# Fitting a minibinder to an AraC-type sheet

How do you cover a greasy β-sheet without leaving the charges at its rim unsatisfied? That was the problem posed by the target, an AraC-type arabinose-binding/dimerisation domain-containing protein from unclassified Betaproteobacteria. Its site displayed phenylalanine, leucine, isoleucine and valine, bordered by an aspartate and an arginine.

Target: MDNDLKIVRREQSARSRQHRGVLTQVIFECDALEVLRTEMDAGSAFDSLEFGDFSAVHFVIGGTPVFRTQHQSADLMPGDSIIFNDERPYTILNGAPSRSVILSILFKTFVTETRA

Starting 94-residue minibinder: SKLSFTVKYLVDSIDKAISNFAKAFAIFFNEMFGSEYTLKRKEVRKEGDITYAKLIFVDEDGNEQQARLTLKKTSDGKYILVEVSIELDDDDDN

Computed backbone of the complex, before any changes:
């Protein structure tokens, strides 16, 4: 049973967080964005829903993780990036025997519409 | 190699956006290359309602990295950051 939804509230965002072989560290934060470093053990995965309503850009700096959505899958290498349109759900999976390292920017968006 | 991505982030001022992203990019380059990058200079160009900002970072060995921001002015005098690009050199691995 690895489909348990874990909601990370904004007041629970810590500088370091570990869950199911995924270590996420906030290495910079301001009112516009957060910079995260994520280390993934072999066989671990994280889900875009863990970022809540933030937009995210991910850069692979180590390992060979796999990007997956409902309709597509892509093998990634260091130097590759994952660029998101608004609310597209995805999973990043480390299926390799070595650790993967991902550097991310989470954008703290203002509401650009009256209500979502 | 060049990496561009579209964002949608409302900011009150170009200077504040540049300051925040310069800090974020310096950290990104530090983590990517294992060196201490700092902002060396910024070059800002306006074309109508669009502002382009080029940020140039340098480490202690003189290696340079670049990031670019594209901002679009809104009707209420604020800005939306609409594009970010990073120039990554595949053989510049520290």

The binder met this surface mainly with its first strand and first helix. Each step was made on the best design so far, the baseline, and compared with it. All structures and outcomes here are computed predictions, untested by experiment.

## 1. E83R+E87D

Neither Glu83, in the binder's fifth strand, nor Glu87, in the following loop, had a lasting target contact. Predicted binding was essentially unchanged, so the baseline stayed. The variant could not be placed reliably, leaving no structural explanation.

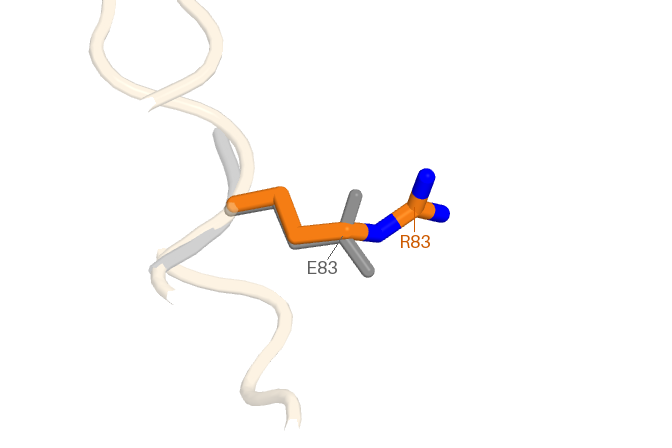
E83R overlaid on the earlier pose, with the old side chain gray and the new one orange; target residues, blue in close-ups, are too distant to appear. These views use one predicted model apiece and draw its polar contacts as dashes; the description keeps to bonds found in a majority of the models.

## 2. N20Q+I86L

On the helix, Asn20 lay against target Cys30 and hydrogen-bonded to Asp31, while fifth-strand Ile86 touched target Phe59. Predicted affinity was higher, and the pair became the baseline.

Gln20 kept Cys30 but lost the hydrogen bond, and Leu86 only grazed target Phe59 and Ile105. Binder Leu3 gained target Ile83, whereas binder Lys16 and Phe21 lost Asp31 and Phe107, respectively. These contacts did not readily explain the gain.

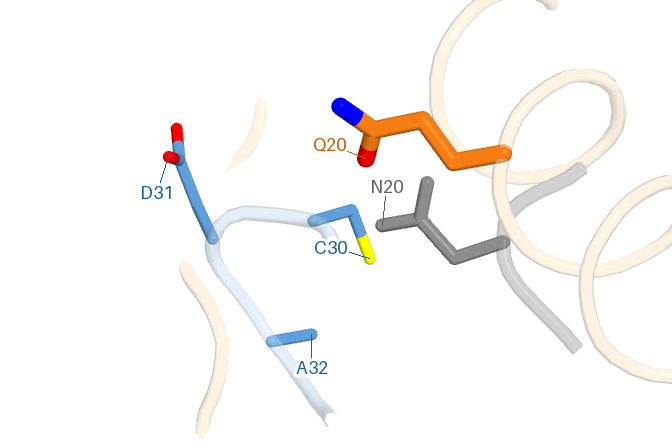
N20Q beside target Cys30, Asp31 and Ala32.

## 3. L3Y+Q20R

First-strand Leu3 rested on target Phe59 and Ile83, and binder Gln20 on Cys30. The mutations left predicted affinity about level and were dropped.

In a shifted pose, Tyr3 met target Phe59 and Ser81. Target Asp31 gained a salt bridge from Arg20 and a hydrogen bond from binder Tyr9. Such polar pairs may only have repaid the cost of shedding water.

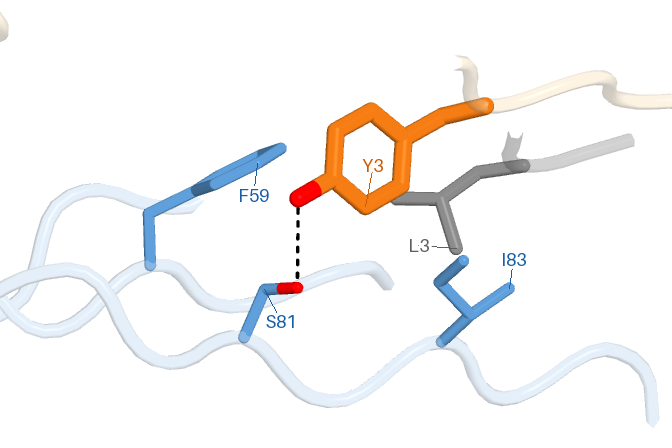
L3Y with target Phe59, Ser81 and Ile83.

## 4. F21L+I27V

Two helix side chains were trimmed: Phe21, which touched target Ala32 and Leu33, and Ile27, which touched the target's own Ile27 and Phe28. Predicted binding hardly moved, and the baseline stood.

Leu21 just brushed Leu33, while Val27 kept the same partners. The extra bulk seemed dispensable in this background.

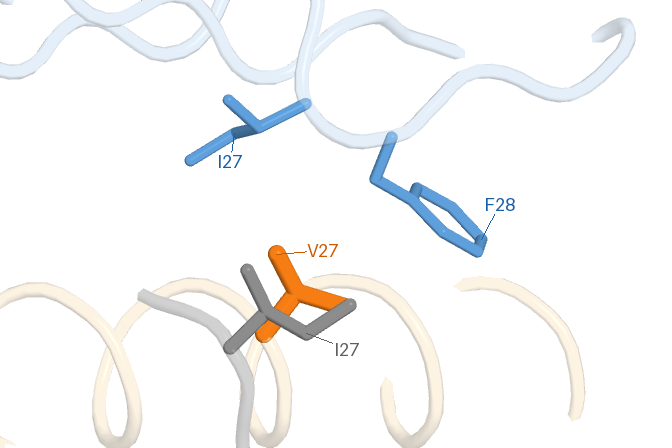
Binder I27V facing target Ile27 and Phe28.

## 5. A24Q+E31K

Helix residue Ala24 sat against target Phe28 and Leu33. Further along, Glu31 touched target Ile27 and Leu103 and formed a salt bridge with Arg37. Predicted binding was far weaker, and both mutations were discarded.

No trustworthy pose emerged. Glutamine may have crowded a space suited to a methyl group, and lysine may have repelled Arg37, but their effects could not be separated.

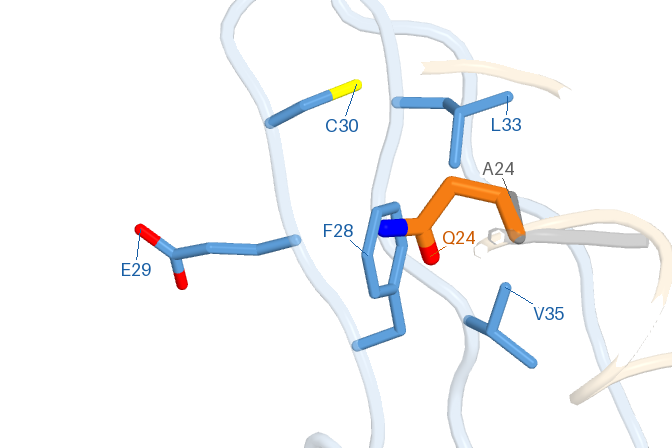
A24Q overlaid on the earlier pose, near target Phe28, Cys30, Leu33 and Val35.

## 6. L3F+I27F

Aromatic rings replaced binder Leu3, which contacted target Phe59 and Ile83, and binder Ile27, which contacted target Ile27 and Phe28. This was expected neither to help nor to hurt, and was not kept.

Both rings retained those partners, and Phe3 added target Ser81. These positions apparently had room for larger hydrophobic groups without needing them.

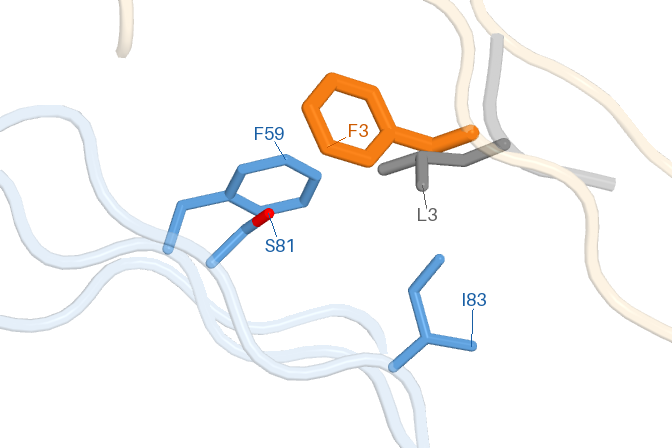
L3F alongside target Phe59, Ser81 and Ile83.

## 7. F28H+N94S

The binder's Phe28 reached from the helix to target Phe59, Leu103 and Ile105; its terminal Asn94 had no regular partner. Predicted affinity was much lower, so the baseline remained.

The variant's placement was uncertain. Histidine was the likelier culprit, since it would bring polar nitrogens into a hydrocarbon patch, although it was not tested alone.

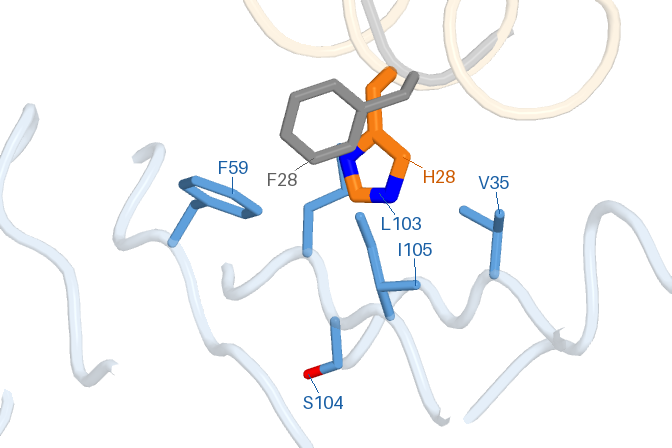
Binder F28H among target Val35, Phe59, Leu103 and Ile105.

## 8. E31V+N94I

Valine replaced binder Glu31, the partner of target Arg37, Ile27 and Leu103, and isoleucine replaced the noncontacting Asn94. The pair was expected to hurt badly and was rejected.

Again there was no dependable pose. Both variants that removed Glu31 had fared poorly, suggesting that its carboxylate mattered, though each carried a second mutation.

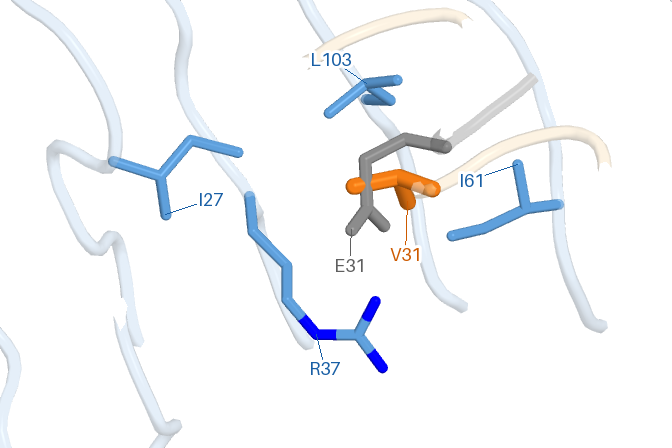
E31V with target Ile27, Arg37, Ile61 and Leu103.

## 9. F5N+A24Y

First-strand Phe5 lay on target Val57 and Phe107, and binder Ala24 on target Phe28 and Leu33. Much weaker predicted binding ruled this variant out.

With no reliable pose, the reasons were conjectural. Asparagine would give up a broad hydrophobic surface, and tyrosine, like glutamine before it, may have been too large for position 24.

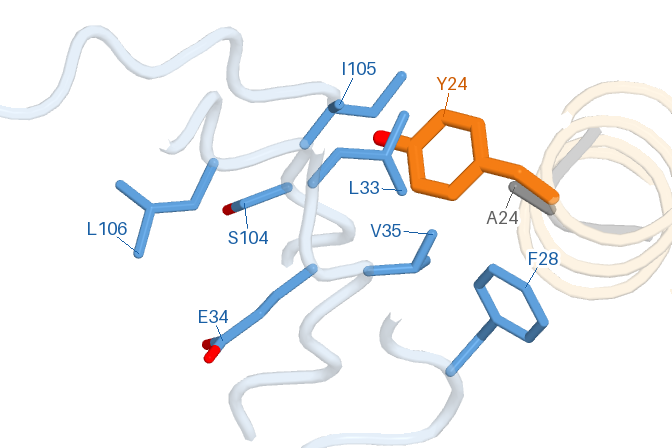
A24Y overlaid on the earlier pose, amid target Phe28, Leu33, Val35 and Ile105.

## 10. A17L+K23Q

On the helix, Ala17 made no consistent contact and Lys23 leaned on target Phe28. Predicted binding was stronger, and both mutations were carried forward.

Leu17 lightly touched target Ala32, while Gln23 stayed against Phe28. Added nonpolar surface or the removal of a charge could have contributed, but the contacts changed too little to say.

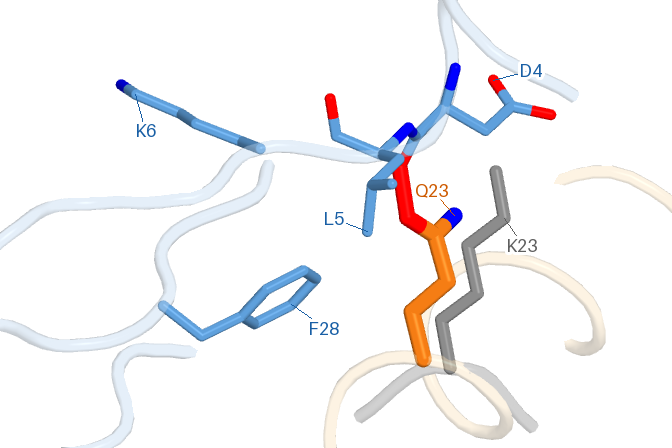
K23Q near target Asp4, Leu5, Lys6 and Phe28.

## 11. I27V+K78V

Binder Ile27, against target Ile27 and Phe28, was shortened again, this time alongside a mutation of fifth-strand Lys78, which had no stable contact. The result was higher predicted affinity and a new baseline.

Val27 kept its partners, and Val78 stayed out of the interface. The pose shifted: binder Ser4 made a backbone hydrogen bond to target Asn85, binder Val11 reached Phe110, and binder Gln20 bonded to the backbone of Ala32. Binder Tyr9 and Phe21 lost target Asp31 and Ala32, respectively. Since I27V had been part of a neutral pair in step 4, the gain may have depended on K78V or the changed background.

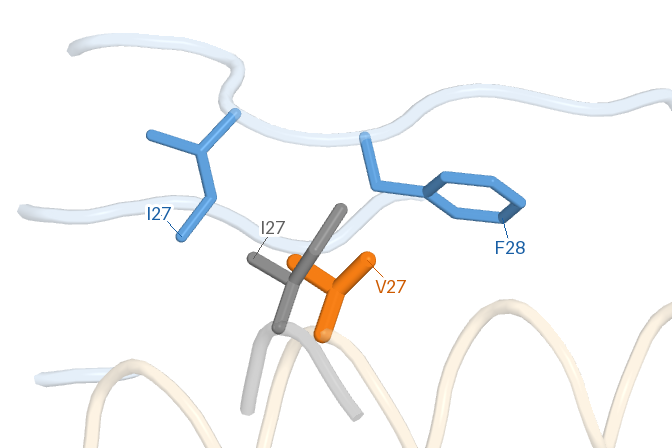
Binder I27V next to target Ile27 and Phe28.

## 12. F28L+L81V

Binder Phe28 covered target Phe59, Leu103 and Ile105, and fifth-strand Leu81 touched target Phe107. Shrinking both was expected to help, and this became the baseline.

Leu28 held Phe59 and Leu103, while Val81 lost steady contact. As the binder shifted, its Leu3 gained target Ser81 and its Tyr9 moved from Phe110 to Thr109; the recent Ser4 and Val11 contacts disappeared. Smaller side chains perhaps let the surfaces settle together, with leucine preserving the nonpolar character that histidine had lacked.

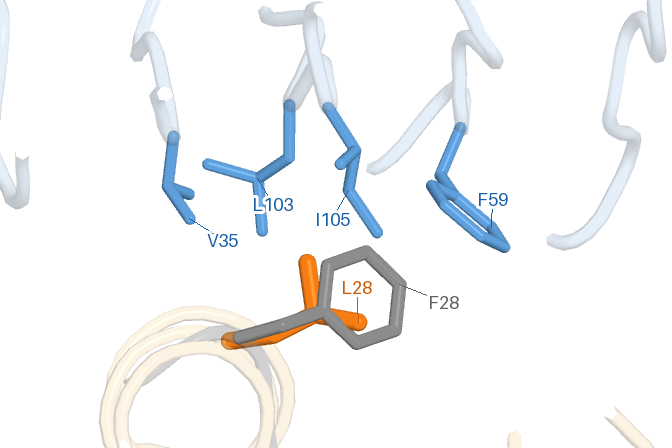
Binder F28L with target Val35, Phe59, Leu103 and Ile105.

## 13. F21L+L28F

Binder Phe21 now touched target Leu33 and Phe107, while binder Leu28 touched Phe59 and Leu103. Swapping the two residue types gave far lower predicted affinity, and the baseline was retained.

The restored Phe28 regained target Ile105, but Leu21 only skimmed Leu33, and binder Gln20 lost its bond to Ala32. F21L had been tolerated in step 4, when Phe21 was not contacting Phe107. The ring may have become more important since, although undoing F28L could also have contributed.

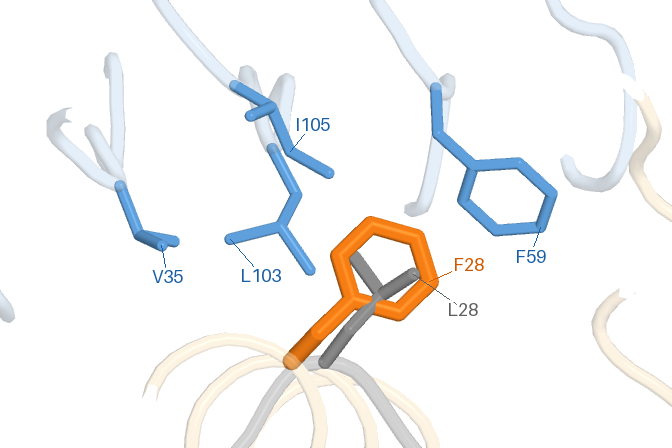
Binder L28F opposite target Val35, Phe59, Leu103 and Ile105.

## 14. Q66A+V82I

Gln66 and Val82, in the binder's fourth and fifth strands, lacked persistent target contacts. Predicted binding was about the same, and neither mutation was adopted.

Ala66 gained no partner, and Ile82 only grazed target Phe107, probably too lightly to matter.

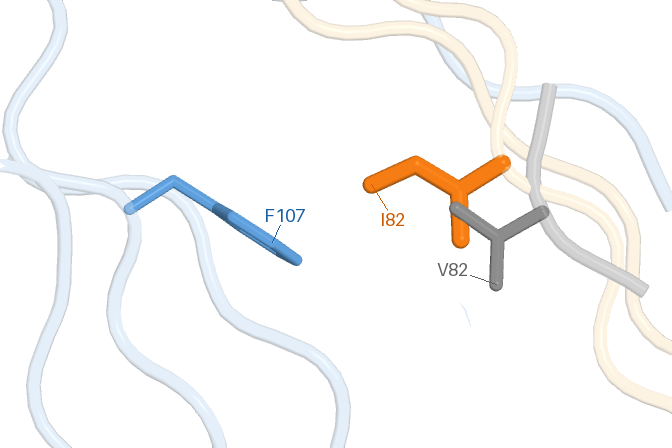
V82I near target Phe107.

## 15. V7K+L88E

First-strand Val7 contacted target Phe84 and Phe107, and loop residue Leu88 contacted target Gly79. With both made charged, predicted binding was weaker, so the baseline held.

Lys7 scarcely reached target Lys108, and Glu88 had no steady partner. The pose moved, bringing binder Phe5 to target Glu34 and Phe54 and binder Leu10 to Val111, but pulling binder Leu3 off Phe59, Ser81 and Ile83. The new contacts apparently did not make up for the lost hydrophobic packing.

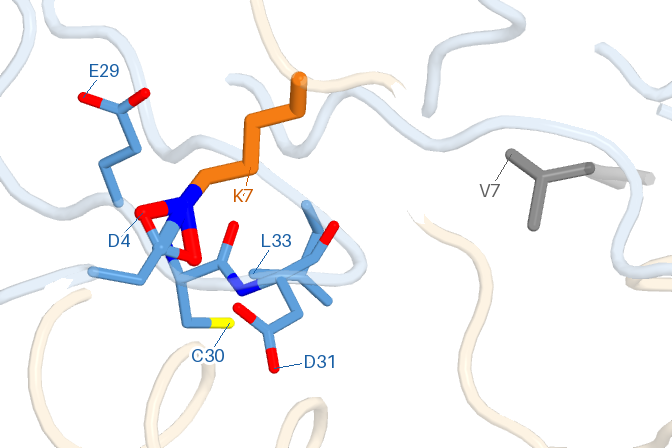
V7K, with the old binder overlaid on the new pose, near target Asp4, Glu29, Cys30, Asp31 and Leu33.

## 16. V7F+K16N

Binder Val7 sat against target Phe84 and Phe107, and in this baseline helix residue Lys16 again formed a salt bridge with target Asp31. The mutations were expected to hurt greatly and were set aside.

Phe7 kept only Phe107, and Asn16 lost the salt bridge. In the altered pose, binder Gln20 bonded to the backbone of Asp31 and binder Leu28 reached Ile105. An oversized ring, the missing charge pair, or both could have been responsible.

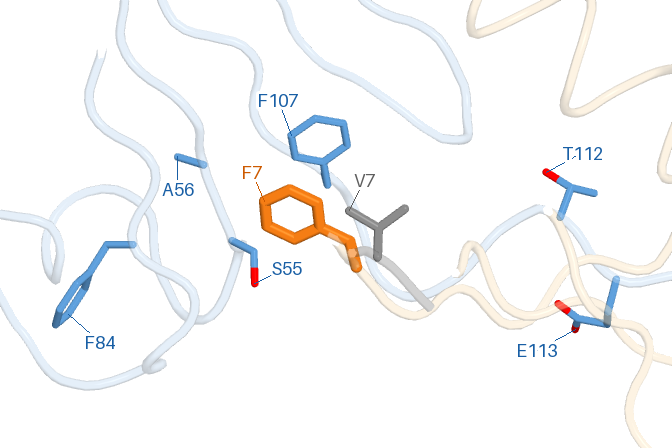
V7F among target Ser55, Ala56, Phe84, Phe107, Thr112 and Glu113.

## What this target wants

The best design came from step 12: SKLSFTVKYLVDSIDKLISQFAQAFAVLFNEMFGSEYTLKRKEVRKEGDITYAKLIFVDEDGNEQQARLTLKKTSDGVYIVVEVSLELDDDDDN

It carried A17L+N20Q+K23Q+I27V+F28L+K78V+L81V+I86L. Its predicted binding was far stronger than that of the starting design, and its interface was modelled with confidence.

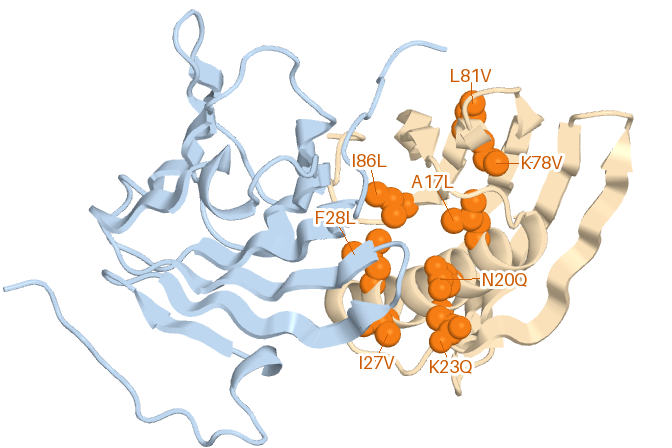
The final complex, with the target pale blue, the binder pale orange and side chains differing from the start as orange spheres.

Because mutations came in pairs, preferences at single positions remained inferences. The predictions favored a hydrophobic first strand, with binder Leu3, Phe5 and Val7 spanning target Val57, Phe59, Ile83, Phe84 and Phe107. On the binder's helix, they favored aromatic Phe21 against target Leu33 and Phe107, tiny Ala24 and compact Val27 against target Phe28, and nonpolar Leu28 against target Phe59 and Leu103.

At the rim, they favored complementary charges, with binder Glu31 facing target Arg37 and binder Lys16 facing target Asp31, while binder Gln20 hydrogen-bonded to the backbone of target Ala32.

The predictions argued against bulk at binder position 24, polar groups at 5 or 28, a charge or large ring at 7, and replacing Lys16 or Glu31. Larger rings at 3 and 27 brought no evident benefit, so the preferred design covered the sheet with hydrophobic side chains sized to fit.